# Side-chain changes in a nanobody against PadR

The target is the PadR family transcriptional regulator PadR from Armatimonadota.

Target sequence: MARELPRNDIPVFVLAVLESGPAHGYAIAREIDRRCDGGLVLRDGALYPALRALEDDGLIVGEWQPSTESGGPPRKTYRLTDEGKLEATRRATLWRSYAKNVERILGTLGGQDAEPAI

Starting nanobody, numbered sequentially along the chain: EVQLLESGGGEVQPGGSLRLSCAASGFTVSNYFMSWYRQAPGKQREWVSTIDVGGKLFYAESVKGRFTISRDNAKNTLYLQMSSLRAEDTAVYYCAKLKDQYDDTQNEDYYYWGQGTLVTVKP

The two are predicted to dock like this:
Amino acid sequence: MARELPRNDIPVFVLAVLESGPAHGYAIAREIDRRCDGGLVLRDGALYPALRALEDDGLIVGEWQPSTESGGPPRKTYRLTDEGKLEATRRATLWRSYAKNVERILGTLGGQDAEPAI
Amino acid sequence: EVQLLESGGGEVQPGGSLRLSCAASGFTVSNYFMSWYRQAPGKQREWVSTIDVGGKLFYAESVKGRFTISRDNAKNTLYLQMSSLRAEDTAVYYCAKLKDQYDDTQNEDYYYWGQGTLVTVKP
């Protein structure tokens, strides 16, 4: 099962994508898909509530801008606020520390054996 | 309940002018992203113009300089002033309100739509 992104992780993934620059919601979803090589799925029903929550918390801000690429209606482009940049770093640091500790606990369980380089 | 009622369509000669109205109820027009779309016979619905919450105006390239979107907050009404009308402007014109829980403007399922008003520019 479980190709769908856990809802608790979606906000940090949105923040991580926006570290690379402003993006509209569709582009955020596509970038997450690209980074995961299709291994994780982000549905619209999970993305827009996360964007709204992050905006309500003052971590991102959206602005309507012309759609120069398609020539259609304007799109809402999101960017990190200064507080959002700090929070993105805090969440990423905490996640990496947790992941490192999980790897220590798991040891070789479920992992691939690797020969040391000569 | 959100309702949108377009009016002001009709027949006009090339070079003529029309003003379309969209009377809104169930919400305050100035608080929302509001748009005009049109659908010519046999064609896909296409975006015409948008006014955002802050009053910033956006126009499709094909109507820039000829059409003006505006709103009257006292009457809770959205307008499209059309000038220098051409045969290719013949279409049913729709008022549209983006649903407040969405901000993906490319998905037509995220809008409330009016019933449309027909504009015919004679050859």

All structures and effects on binding here are computed estimates, untested by experiment.

## Trial 1: T to G at position 105

What happens if the binder's CDR3 loop loses a side chain, with T to G at position 105?

Prediction: The variant binds about as well as the starting design, which remains the template. T105 packs against target W64 and P73 and hydrogen-bonds to the backbone of P74. Glycine loses the packing but bonds to P74 through its own backbone. New contacts elsewhere, including a salt bridge from binder K56 to target E63, may compensate.

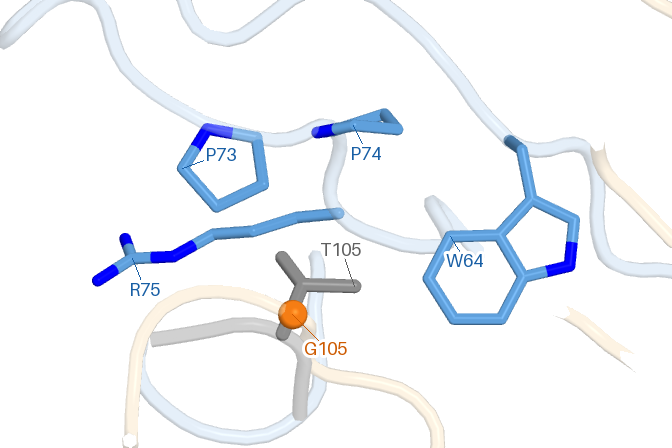
T to G at position 105, with the old side chain gray, the new residue orange, and target W64, P73, P74 and R75 blue. Only one of the repeated predictions is pictured each time, with dashes for its possible hydrogen bonds; the text follows the consensus of the predictions, so the two can differ.

## Trial 2: Y to M at position 111

Does Y to M at position 111, near the end of CDR3, matter?

Prediction: It binds worse, so the template stays. Y111 only grazes target P73, yet the methionine variant cannot be placed reliably on the target. So faint a contact does not explain the loss.

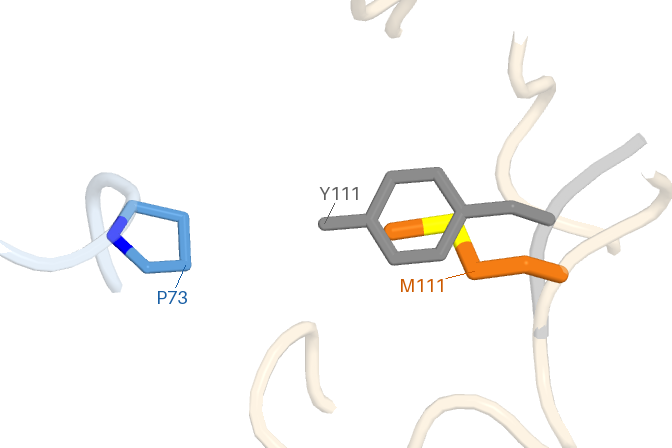
Y to M at position 111, with target P73.

## Trial 3: T to W at position 105

What does a large aromatic ring do in CDR3, with T to W at position 105?

Prediction: The nanobody binds worse, and threonine is retained. The modelled complex becomes uncertain, leaving no dependable contacts to compare. Tryptophan may fit poorly where threonine lies against target W64 and P73.

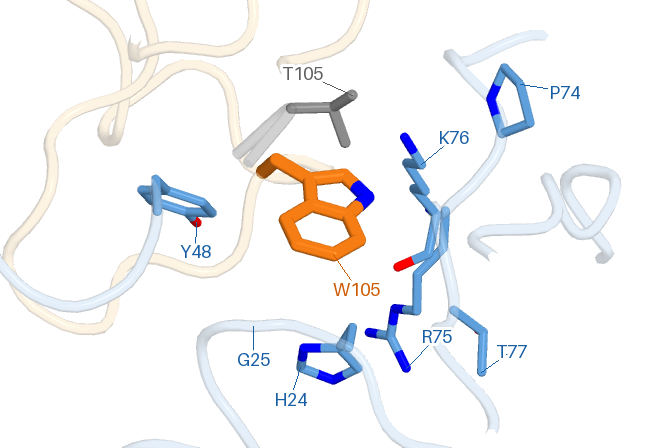
T to W at position 105, with target residues including Y48, P74, R75 and K76.

## Trial 4: F to I at position 58, T to D at position 105

How does F to I at position 58, in CDR2, combine with T to D at position 105?

Prediction: This variant binds worse and is set aside. In the template, the F58 ring lies against target W64, Q65, P66 and P74; the variant has no convincing bound arrangement. Either losing that ring or putting a charge beside target W64 and P73 could be responsible.

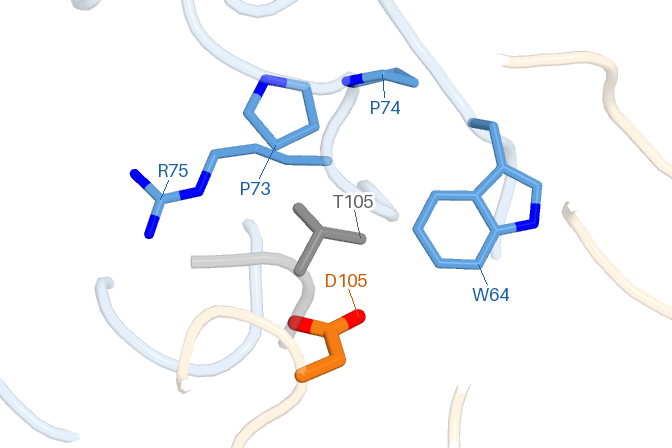
T to D at position 105, overlaid on the template's pose, with target W64, P73, P74 and R75.

## Trial 5: T to I at position 105

Can one branched side chain replace another, with T to I at position 105?

Prediction: The variant binds far worse, and the template stands. Its placement on the target is unresolved. Isoleucine adds bulk and removes a hydroxyl, which may be unwelcome beside the backbone of target P74. Size alone cannot be the reason, since the larger tryptophan costs less.

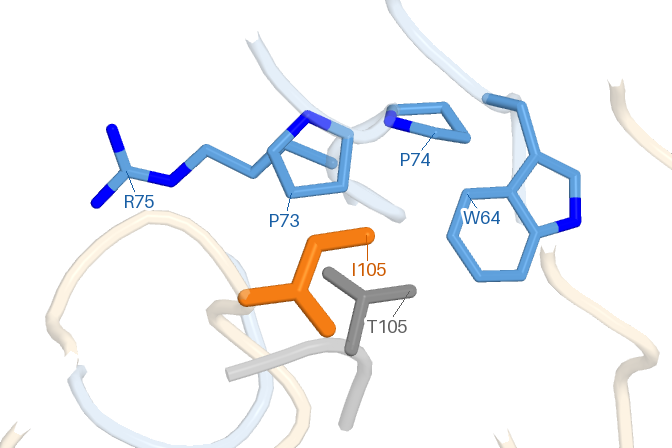
T to I at position 105, with target W64, P73, P74 and R75.

## Trial 6: Q to V at position 101

What follows from a polar-to-nonpolar change in CDR3, Q to V at position 101?

Prediction: This design binds better and becomes the template. Glutamine merely brushes target Y48 and R52, whereas valine rests against W64. Binder D100 also gains a salt bridge to target R52, and binder Y102 settles onto target L51 and R52. The benefit may come from how the whole loop sits, as well as from valine's hydrophobic contact.

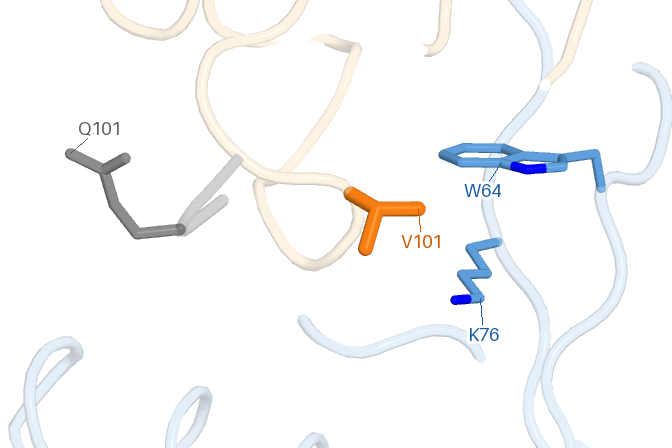
Q to V at position 101, with the earlier binder overlaid on the new pose beside target W64 and K76.

## Trial 7: V to W at position 101, Q to W at position 106

What if CDR3 takes both V to W at position 101 and Q to W at position 106?

Prediction: It binds worse, and neither change is kept. W101 contacts target R52 instead of W64, while W106 preserves glutamine's contacts with target P73 and R75 and adds G72. Binder Y102 loses its packing on target L51 and R52 and its hydrogen bond to E55. The added bulk may displace this tyrosine, though neither change can be singled out.

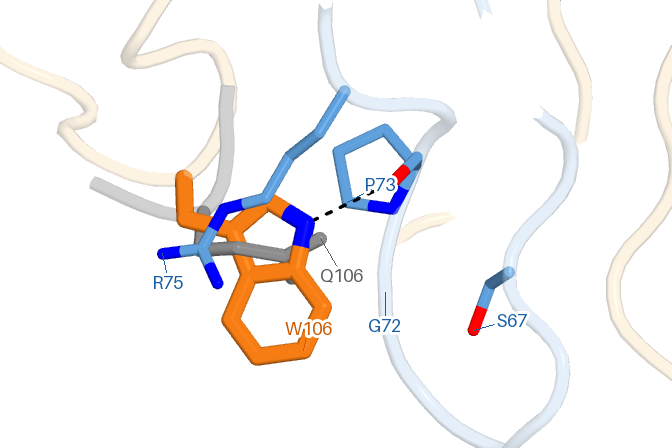
Q to W at position 106, with target S67, G72, P73 and R75.

## Trial 8: F to M at position 33, Y to L at position 111

How does the binder respond to F to M at position 33, in CDR1, with Y to L at position 111?

Prediction: The result binds worse than the template, which stays. M33 keeps phenylalanine's contact with target W64 but not P74, and L111 finds no lasting partner. The binder shifts, separating its T50 from target P74, its F58 from P66 and its D100 from R52. Either missing ring could contribute.

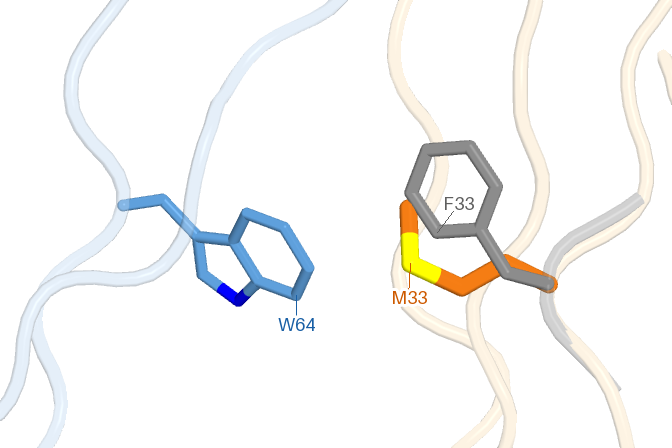
F to M at position 33, with the earlier binder overlaid on the new pose beside target W64.

## Trial 9: Q to D at position 106

What does a negative charge bring, with Q to D at position 106?

Prediction: The nanobody binds worse, so glutamine remains. Q106 hydrogen-bonds to the backbone of target P73 and packs against P73 and R75. Aspartate trades these for a salt bridge to R75, but the binder moves and its Y102 loses contacts with target L51, R52 and E55. Those losses seem to outweigh the charge pairing.

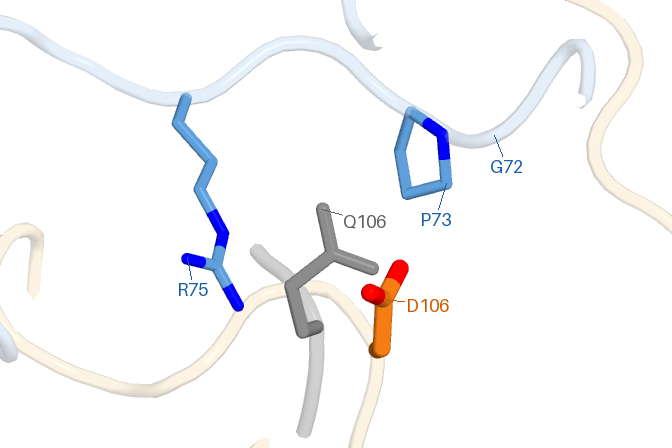
Q to D at position 106, with target G72, P73 and R75.

## Trial 10: D to Y at position 103

What if an acid in CDR3 becomes aromatic, with D to Y at position 103?

Prediction: The variant binds better and is the new template. Aspartate hardly reaches target Y48, but tyrosine packs against it, and binder Y110 joins in. An aromatic partner probably suits this helix residue because it covers the ring more fully than a short carboxylate can.

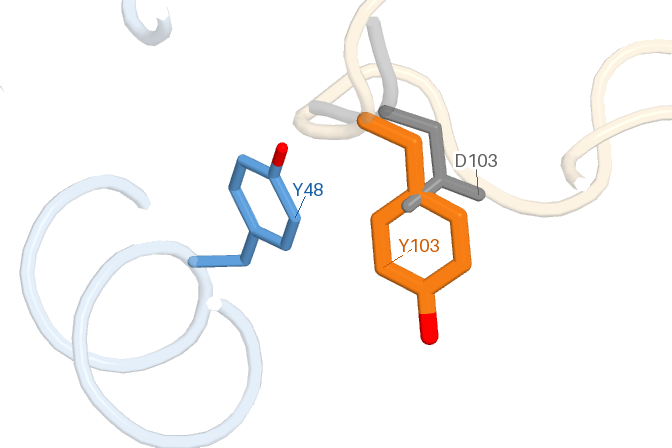
D to Y at position 103, with target Y48.

## Trial 11: Y to A at position 102

What comes of trimming the neighboring residue, Y to A at position 102?

Prediction: The trimmed design binds worse and is dropped. Y102 spans target Y48, L51, R52, E55 and Y78, with a hydrogen bond to E55. Alanine reaches only Y48, suggesting that this patch rewards a broad ring with a polar tip.

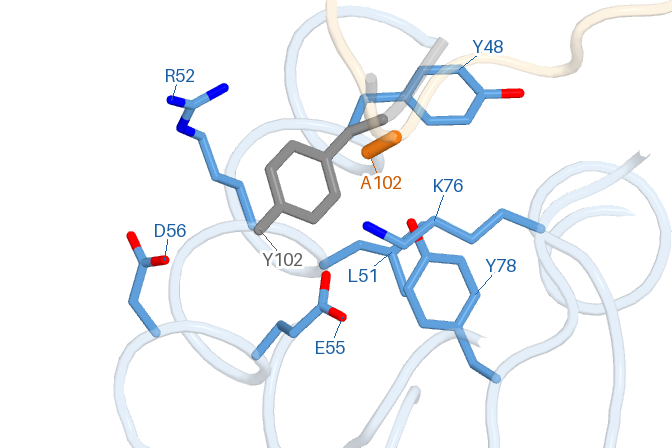
Y to A at position 102, with target residues including Y48, L51, R52, E55 and Y78.

## Trial 12: D to Y at position 52, Y to W at position 110

How do D to Y at position 52, in CDR2, and Y to W at position 110, in CDR3, fare together?

Prediction: The combination binds far worse, leaving the template in place. Binder position 52 still touches target W64. W110 meets target Y26, giving up tyrosine's packing on Y48 and hydrogen bond to D44. That exchange may be costly, but so may the extra bulk at binder position 52.

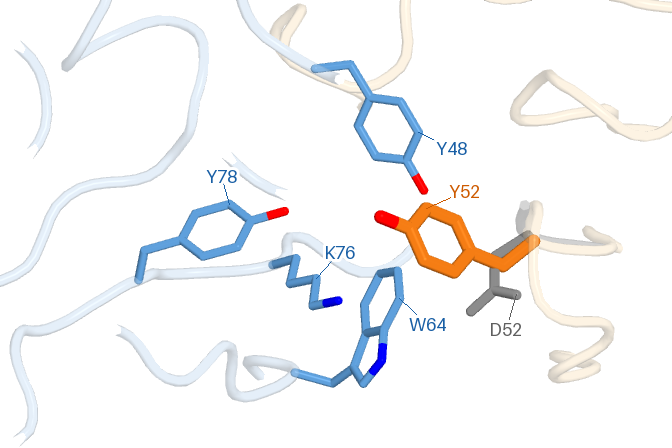
D to Y at position 52, with the earlier binder overlaid on the new pose beside target Y48, W64, K76 and Y78.

## Trial 13: Q to D at position 106

With Y103 now in the template, what does Q to D at position 106 do?

Prediction: Binding is essentially unchanged, and the template keeps glutamine. Aspartate again exchanges glutamine's contacts for a salt bridge to target R75. Binder D104 gains hydrogen bonds to target Y48 and the backbone of Y26, while binder V101 leaves target W64. This time binder Y102 holds its contacts, which may explain the difference from trial 9.

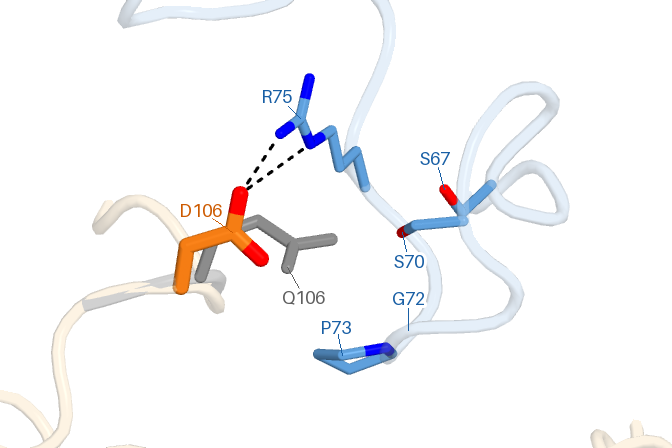
Q to D at position 106, with target S67, S70, G72, P73 and R75.

## Trial 14: D to T at position 52, V to Q at position 101

What happens when D to T at position 52 accompanies a reversal, V to Q at position 101?

Prediction: The design binds better, and both changes enter the template. T52 maintains the packing on target W64 without aspartate's charge. Q101 gives up valine's contact with W64 and hydrogen-bonds to target K76, while binder K56 gains a hydrogen bond to the W64 backbone. A neutral neighbor for the target's ring and the new polar contacts could each help; their shares cannot be separated.

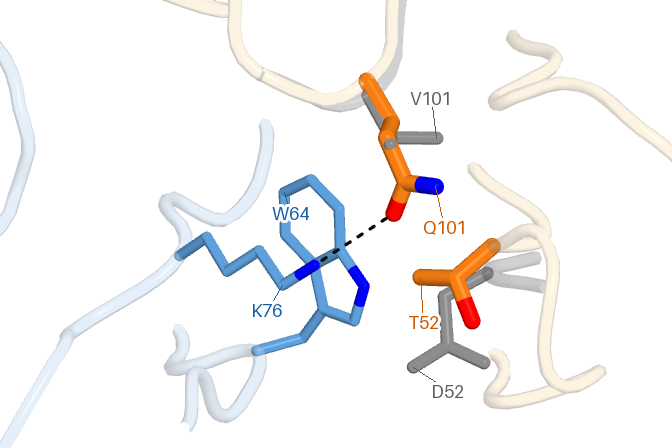
D to T at position 52 and V to Q at position 101, with target W64 and K76.

## Trial 15: D to E at position 104

How much does an extra methylene matter in CDR3, with D to E at position 104?

Prediction: This variant binds far worse, so aspartate stays. D104 forms a salt bridge with target R75; glutamate instead lies along R75 and K76 and hydrogen-bonds to the K76 backbone. The binder repositions, breaking the links from its K56 to the target W64 backbone, its F58 to P66 and its D100 to R52. With charge unchanged, reach is the likely cause.

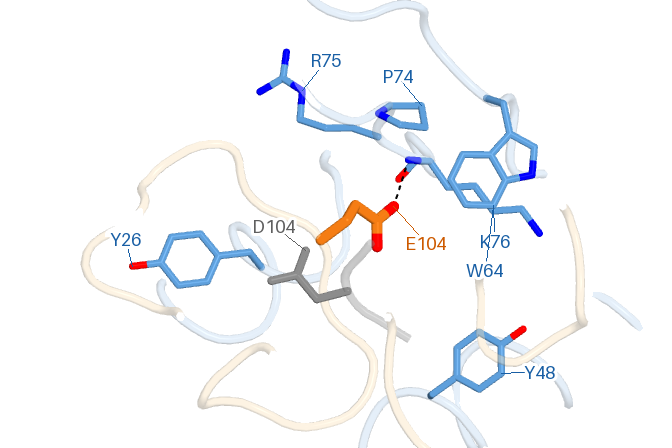
D to E at position 104, with target residues including W64, R75 and K76.

## Trial 16: D to W at position 100, Y to A at position 103

What if CDR3 gains one ring and loses another, through D to W at position 100 and Y to A at position 103?

Prediction: It binds far worse, and the template is unchanged. W100 loses the salt bridge to target R52 and only skims Y48, while A103 makes no consistent contact. Binder K56 and Q101 lose their hydrogen bonds to the target, and binder Y102 leaves target L51. Each change removes an interaction, so both may contribute.

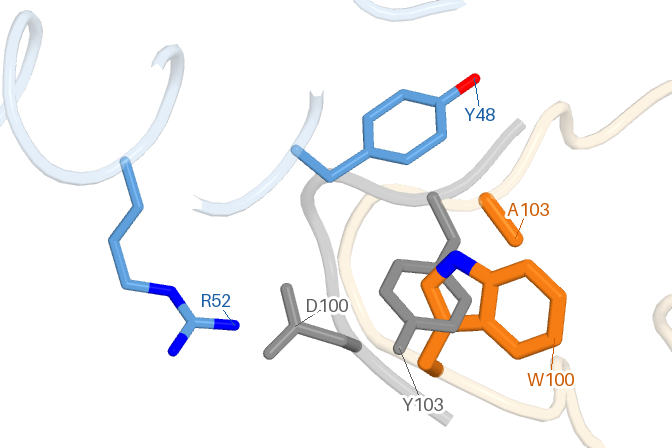
D to W at position 100 and Y to A at position 103, with target Y48 and R52.

## What does this target want from a binder?

The best design is the template from trial 14, predicted to bind far better than the start, with moderate confidence in its modelled interface. It carries D to T at position 52 and D to Y at position 103; position 101 is back to glutamine.

Final sequence: EVQLLESGGGEVQPGGSLRLSCAASGFTVSNYFMSWYRQAPGKQREWVSTITVGGKLFYAESVKGRFTISRDNAKNTLYLQMSSLRAEDTAVYYCAKLKDQYYDTQNEDYYYWGQGTLVTVKP

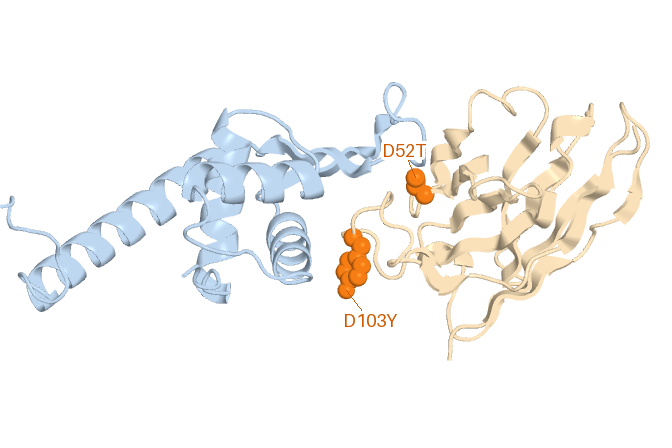
The whole final complex, with the target pale blue, the binder pale orange and side chains that differ from the start as orange spheres.

Around target W64 and the nearby prolines, the predictions favor a binder surface of aromatic and small neutral residues: F33, W47 and F58, with T50, T52 and T105. Of these, only position 105 is varied alone, and it tolerates glycine but not isoleucine or tryptophan.

Along the target helix bearing Y48, L51, R52 and E55, they favor tyrosines at binder positions 102 and 103, supported by Y110. Polar contacts complete the interface: binder D100 pairs with target R52, D104 with R75 and Q101 with K76, while binder K56 and Q106 reach the target backbone. Position 104 prefers the shorter acid, and aspartate at 106 at best matches glutamine.

The predictions argue against replacing binder Y111 with methionine, stripping rings from the interface, or adding tryptophan at the CDR3 positions tried. They also disfavor new contacts that come at the expense of the binder's Y102 packing or its D100 salt bridge.